Student: The starting design is a 93-residue minibinder against the bacterial large ribosomal subunit protein uL22. How does it sit?

Target: MNIKSTQKFVLTSPRKLREVVFMMGKMSPSEAFEMLGYADKRAAEPLRKVIGSAIGNAINLKLDPENLIFKEIQINEGPRLKRWRAGARGRAKPFKRRMSHIRVVLMTKPEAQSTKPEINSKVQNIKYKTSKKKNG

Starting binder: MIIKLLFDGEPLELDLYKNEDNEFVANARTNYEEVTASIPLEGGDWILYFYVEPFYVVIAAEDGRLEIRVYKEGSPGYLEVELSAEEYAEILQ

Predicted structure:
């Protein structure tokens, strides 16, 4: 089961979000949500919100948050917002704010691999296979 | 572009390409599964994070370059691969 949460037009650049995603690494959604609450990066807050929403959606579906993993996170650069700030001697000076679109997909953690790690076995009970691409 | 990695004895093969819908595609294969993840190329920087047992893969495009980090369940640390602008451009052909 896939649980999704999307936040568009986040006023943070993908570059700043990249730093936060790298900090997350292999953390579970619950671990990431907790860590982002005390991270010393402004970009952590909007990502934490999207993750928190995804966890909340899972709880509403009666899923245990401790059984969730990140299936996918997509971050794209959004439109740039033209803004004005005070410049020298009170003049307005144009600048652009970069924005992002964030999508988080959670899934339930696969059962502990009950089948032996059979390299040759085509056990097709693995829920992560989204497509089969044949490579030579 | 095919990248073959080995992390604590576990192989990961990444096939990175652009499809006809103008999406960056990562097809990832391990001893356990094969996963395809993609993200639309709309200009600008982007990040694609996905799971392929036993790995978590992060691909980030910044300033026309790619950085890839691979994390493995049950292992500390990560592998890092950096692709030059030329190598990234090759993927997008």
């Amino acid at each position: 089961m896939n649980i999704k949460s999307t936040q568009k037009f986040v006023l943070t650049s993908p570059r700043k979000l990249r730093e936060v995603v790298f900090m997350m690494g292999k953390m579970s959604p619950s671990e990431a949500f907790e860590m982002l609450g005390y991270a010393d990066k402004r970009a952590a807050e909007p990502l934490r919100k999207v993750i928190g929403s995804a966890i909340g959606n899972a709880i509403n579906l009666k899923l245990d948050p401790e059984n969730l993993i990140f299936k996918e996170i997509q971050i794209n650069e959004g439109p740039r917002l033209k803004r004005w700030r005070a410049g020298a001697r009170g003049r307005a000076k144009p600048f652009k704010r970069r924005m992002s679109h964030i999508r988080v997909v959670l899934m339930t953690k696969p059962e502990a691999q009950s089948t032996k790690p059979e390299i040759n076995s085509k056990v097709q009970n693995i829920k992560y296979k989204t497509s089969k691409k044949k490579n030579g | 572009m095919i990248i073959k990695l080995l992390f604590d004895g576990e192989p990961l093969e990444l096939d990175l390409y652009k499809n006809e819908d103008n999406e960056f595609v990562a097809n990832a294969r391990t001893n356990y599964e094969e996963v395809t993840a993609s993200i639309p190329l709309e200009g600008g920087d982007w990040i694609l994070y996905f799971y392929v047992e036993p790995f978590y893969v992060v691909i980030a495009a910044e300033d026309g370059r790619l950085e890839i980090r691979v994390y493995k369940e049950g292992s500390p640390g990560y592998l890092e691969v950096e692709l030059s602008a030329e190598e990234y451009a090759e993927i997008l052909q």

Tutor: Structures and outcomes here are all computed, not measured in an assay. Binder strand 5 pairs with a target strand, with I47, Y49 and Y51 making backbone hydrogen bonds to target I75, I73 and K71. Binder strands 6 and 7 cover the target's helical residues R15, R18, V21 and F22. Each step mutates the template, meaning the best binder so far.

Student: Binder D45 touches target P14 and bonds to E77, while S75 bonds through backbone to target K26. How would D45E/S75A fare?

Tutor: Likely on par with the template, which stays. E45 loses the backbone pairing with target E77 and remains near its like charge, but binder G44 gains a bond there. A75 keeps its backbone bond, suggesting the serine hydroxyl is dispensable.

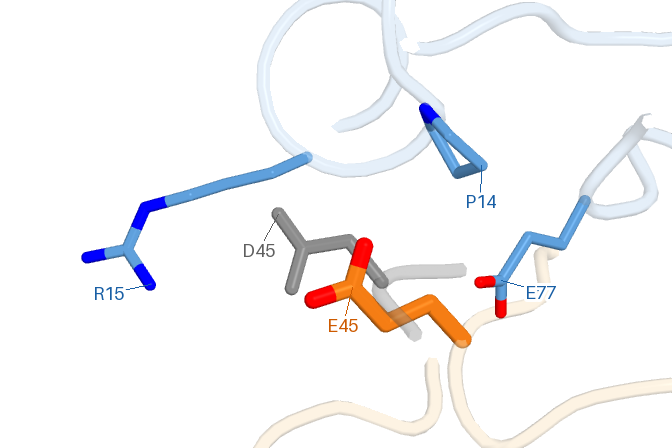
D45E near target P14, R15 and E77, with the old side chain gray, the new one orange and the target blue. Throughout, dashed lines are the polar contacts of just the one model drawn; the text counts only contacts that most of the models share.

Student: Binder Y49 rests against target V21, F70 and I73 and bonds to G25's backbone; Y51 meets target I69 and M107. Does Y49R/Y51R strengthen, weaken or preserve binding?

Tutor: It weakens it greatly, by this prediction. Most contacts survive, but the pose shifts and R51 loses target M107. Positive charges probably suit this largely nonpolar patch poorly.

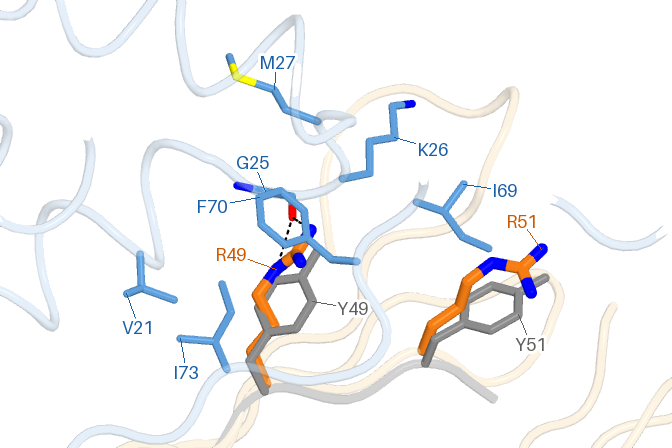
Y49R/Y51R with target V21, G25, I69, F70 and I73.

Student: What would you anticipate from Y49K/D63Y, replacing that same Y49 and an aspartate salt-bridged to target R15?

Tutor: A steep predicted decline. K49 loses target F70, and Y63 only grazes target R15. Charge on the nonpolar patch and the missing salt bridge may both contribute.

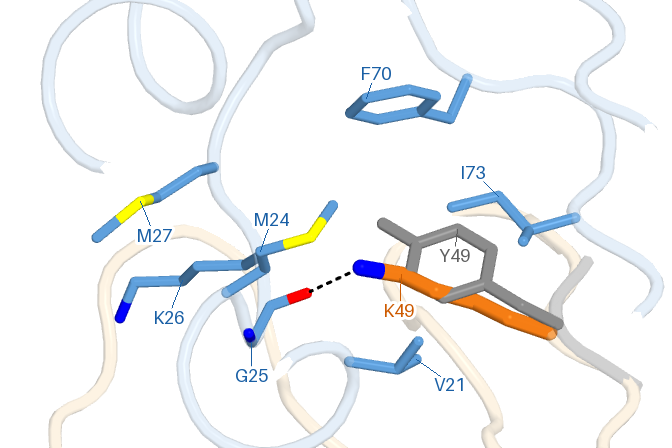
Y49K with target V21, G25, F70 and I73.

Student: Binder L48 touches target E72, and Y51 lies against target I69 and M107. Does L48M/Y51F gain affinity?

Tutor: No, predicted affinity falls. F51 keeps the tyrosine's contacts, while M48 leaves target E72 and just brushes I73. Either that lost packing or the missing hydroxyl could be responsible.

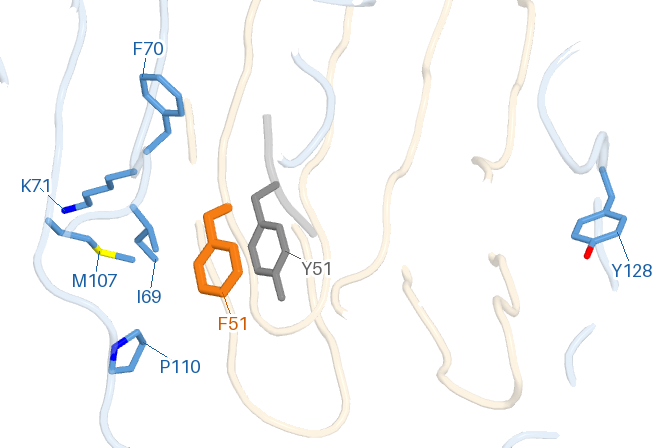
Y51F with target I69, K71 and M107.

Student: Neither I2, in binder strand 1, nor E73, in a binder loop, has steady contact with the target. How would I2L/E73D fare?

Tutor: Likely better, and it becomes the template. The pose shifts, L2 still has no steady contact, and D73 only grazes target K26. These contacts don't explain the gain.

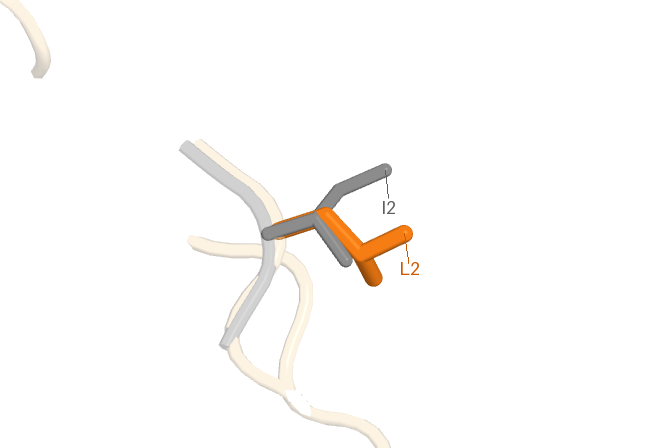
I2L, with no target residue close enough to draw.

Student: Y49A/D73E removes the ring from target V21, F70 and I73 and restores the glutamate near target K26. What is your estimate for binding?

Tutor: Weaker, as modelled. A49 keeps only its backbone pairing with target I73, and E73 brushes target K26. Lost packing is a plausible cause, though the reversal might also undo the earlier gain.

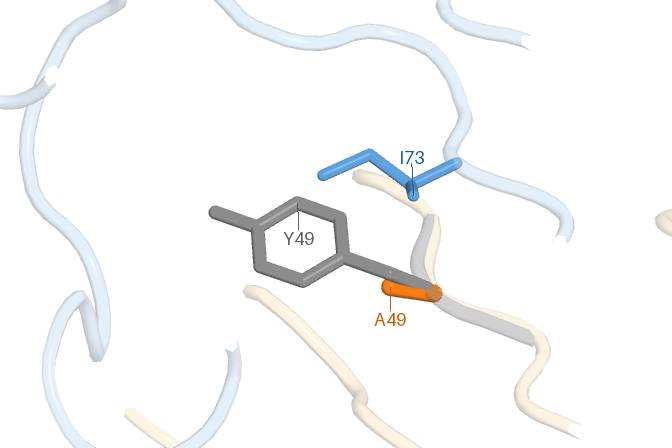
Y49A beside target I73, with the old binder laid onto the new pose.

Student: Binder R69 leans on target F22, and Y49 still fills its nonpolar patch. What would you expect from Y49M/R69T?

Tutor: A large drop in predicted binding. M49 holds only target I73, and T69 hardly reaches target F22. Other binder residues lose target L17, V21 and M107, so the pair seems to loosen packing across the interface.

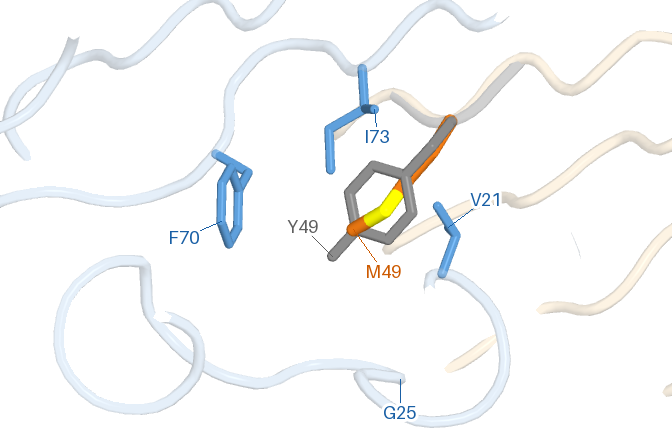
Y49M with target V21, G25, F70 and I73, the old binder overlaid on the new pose.

Student: Binder W46 skims target I75 and N76, while E62 forms salt bridges with target R15 and R18. Does W46K/E62Q raise affinity?

Tutor: No, it lowers the predicted affinity. K46 settles against target N76, and Q62 still touches target R15, but the salt bridges are gone. A neutral amide probably serves those arginines less well, although W46K may share the blame.

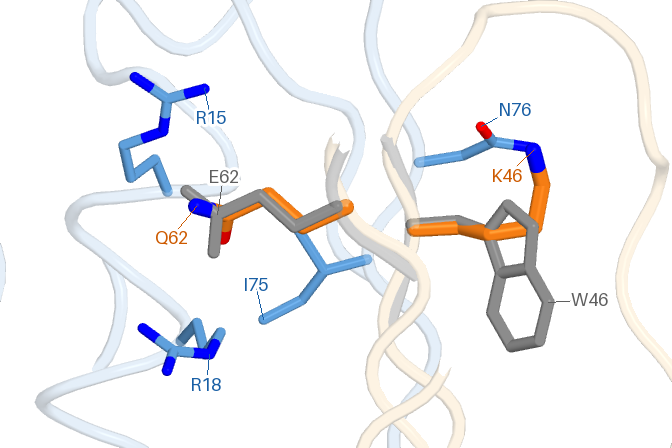
W46K/E62Q with target R15, R18, I75 and N76, the old binder overlaid on the new pose.

Student: Were the binder to carry E62L/R69I, changing that glutamate and the arginine against target F22, how would it compare?

Tutor: Likely worse than the template. L62 lies against target R15 and R18 without balancing their charge, and I69 keeps target F22. Binder D63 gains a salt bridge to target R15, but I47, V58 and A60 lose packing. Nonpolar contact apparently doesn't make up for these losses.

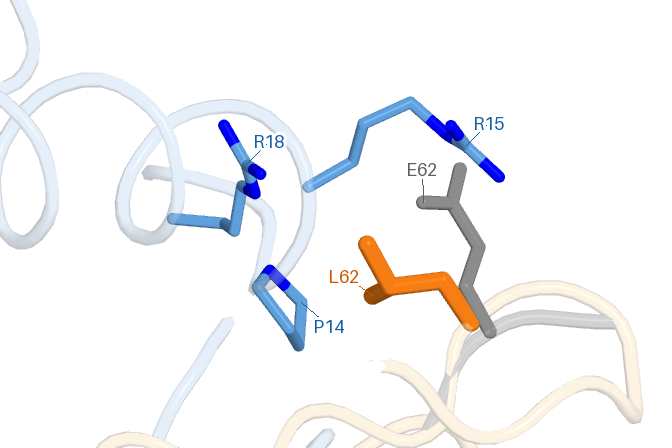
E62L with target P14, R15 and R18, the old binder overlaid on the new pose.

Student: Binder I39 sits against target Q74 and N76; E86, in the binder's helix, has no steady contact. Does I39L/E86D strengthen, weaken or preserve binding?

Tutor: It is predicted to weaken it. L39 keeps target Q74 but loses N76, and D86 stays out of contact. Isoleucine's branching close to the backbone may fit this strand better.

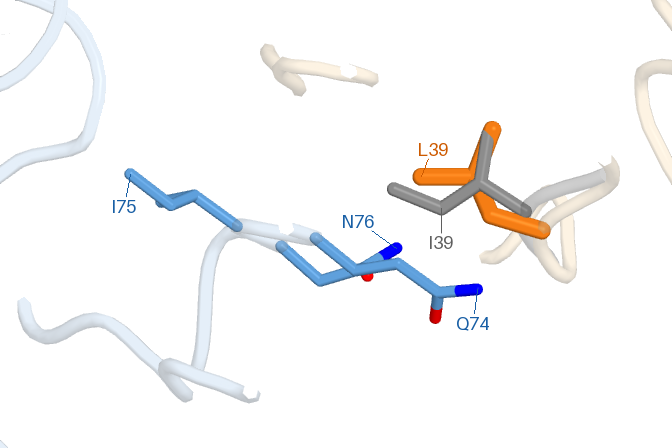
I39L with target Q74, I75 and N76, the old binder overlaid on the new pose.

Student: What do you anticipate from W46Q/E62D, at the tryptophan skimming target I75 and N76 and the glutamate bridging target R15 and R18?

Tutor: A sharp decline in modelled binding. Q46 skims the same residues, but D62 reaches only target R18. Binder P40 also loses its bond to target N76, and Y51 loses target M107. Aspartate keeps the charge on a shorter side chain, so reach may matter, though this step doesn't isolate it.

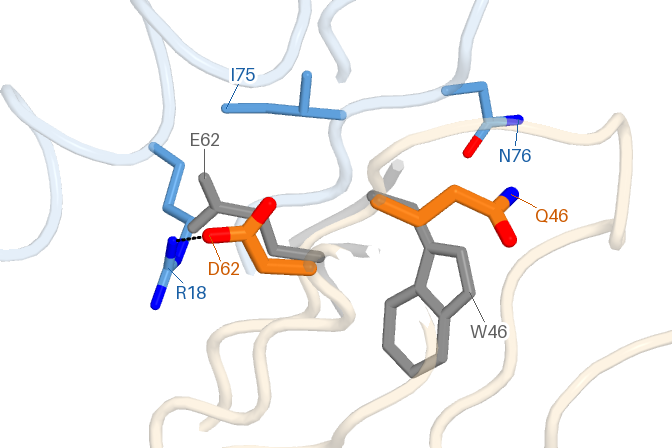
W46Q/E62D with target R18, I75 and N76, the old binder overlaid on the new pose.

Student: Binder I47 nestles against target L17, R18 and I75, while E80, in strand 8, has no steady partner. Is I47V/E80R a gain in affinity?

Tutor: Yes, predicted affinity improves, and this becomes the template. V47 gives up target L17 but keeps R18, I75 and the backbone pairing; R80 just brushes target N125. Valine suits strands, and its smaller size may let the binder settle differently, but the contacts single out neither mutation.

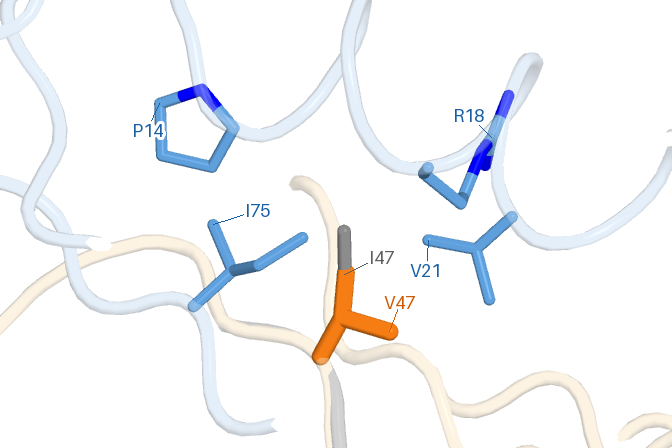
I47V with target P14, R18, V21 and I75, the old binder overlaid on the new pose.

Student: Binder P76, in a loop, has no steady contact, and L79 now touches target Q124. How would P76D/L79E fare?

Tutor: Likely level with the template, so it isn't kept. D76 finds no partner, while E79 trades the packing for a hydrogen bond to target N125, perhaps an even exchange on this target loop.

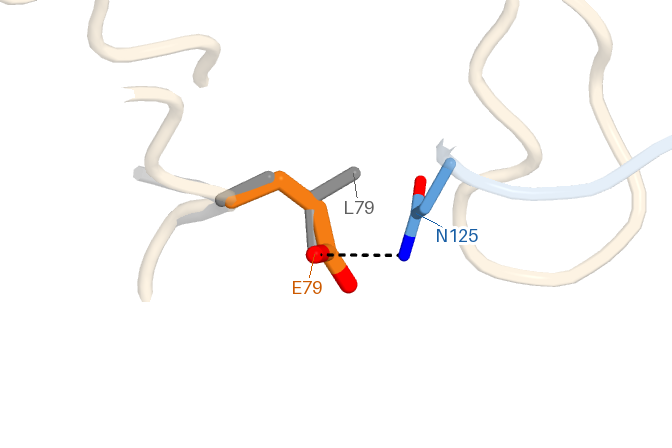
L79E beside target N125, the old binder overlaid on the new pose.

Student: I39L/Y51N changes the isoleucine on target Q74 and N76 and the tyrosine on target I69 and M107. Your best estimate?

Tutor: Weaker binding, by this prediction. L39 again loses target N76. N51 bonds to the backbone of target F70 but gives up the ring's packing and the pairing with target K71. Both mutations plausibly loosen the hold along the target strand.

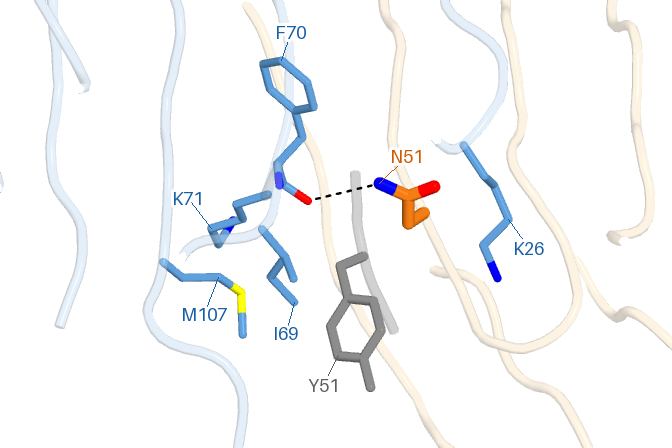
Y51N with target I69, F70, K71 and M107.

Student: Binder E42 lightly touches target N76 and E77, and Y49 covers target V21, F70 and I73. What would E42N/Y49L bring?

Tutor: Essentially no predicted change, and the template stays. L49 keeps target V21 and I73 but loses F70 and the G25 bond. N42 bonds to the backbone of target E77, and binder V47 gains target V21. Leucine may supply enough nonpolar bulk, or the new contacts may offset a loss.

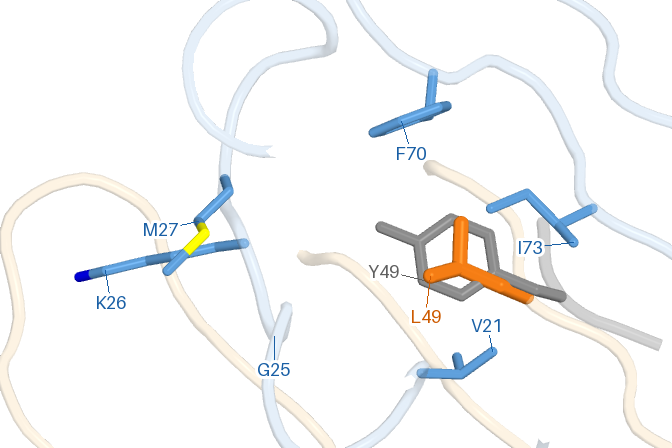
Y49L with target V21, G25, F70 and I73.

Student: Binder F50 grazes target K71 and E72, while E82 has no steady contact. Does F50M/E82D improve affinity?

Tutor: No, predicted affinity is about the same, so neither is kept. M50 grazes target K71, and D82 makes a backbone bond with target K127. Binder Y49 gains target E72 but loses its G25 bond. These small changes may cancel.

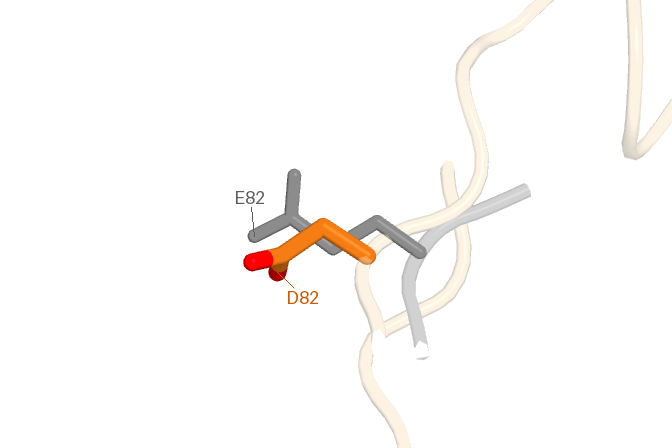
E82D, with no target residue close enough to draw.

Student: Binder S38 has a backbone bond to target Q74, and Y78 just reaches target V123. How would S38K/Y78N compare?

Tutor: Likely on par, leaving the template in place. K38 keeps the bond, which probably depends little on the side chain, and N78 loses only a marginal contact.

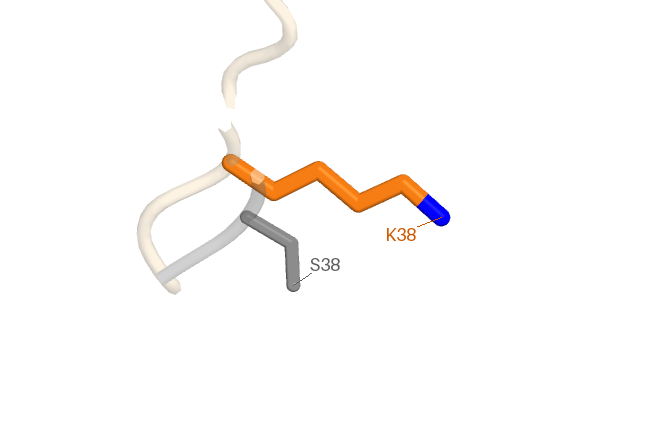
S38K, with no target residue close enough to draw.

Student: Which design is best overall?

Tutor: The one carrying I2L/I47V/E73D/E80R. It is predicted to bind far better than the start, and its interface is modelled with confidence.

Final binder: MLIKLLFDGEPLELDLYKNEDNEFVANARTNYEEVTASIPLEGGDWVLYFYVEPFYVVIAAEDGRLEIRVYKDGSPGYLRVELSAEEYAEILQ

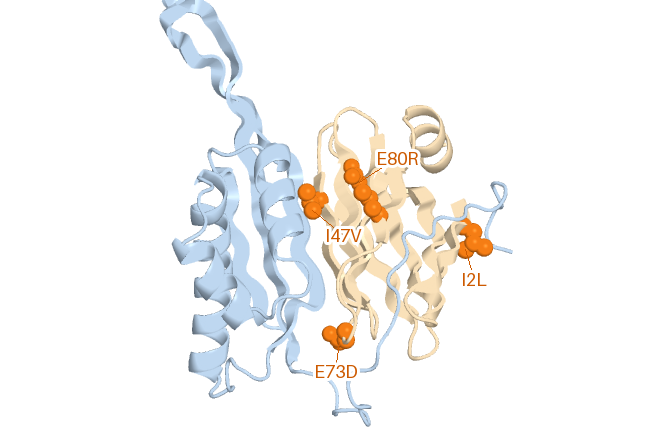
The final complex, with the target pale blue, the binder pale orange and the side chains that differ from the start as orange spheres.

Student: So what does this target want from a binder?

Tutor: The predictions favor a strand paired with the target's through binder positions 47, 49 and 51. They favor valine at 47, in company with R80, and tyrosine at 51 against target I69 and M107. Position 49 seems to want a bulky, uncharged side chain covering target V21 and I73: tyrosine, or leucine alongside N42. Around that strand, they favor glutamate at 62 to reach target R15 and R18, isoleucine at 39 against target Q74 and N76, and continued packing over target F22.

They disfavor designs with positive charge at 49 or 51, lost packing at either, or a neutral or shorter side chain at 62. Binder positions 38, 75 and 78 appear more forgiving. Since mutations come in pairs, each preference is an inference, and the predicted gains come from subtle or peripheral changes that leave the strand pairing and E62's salt bridges intact.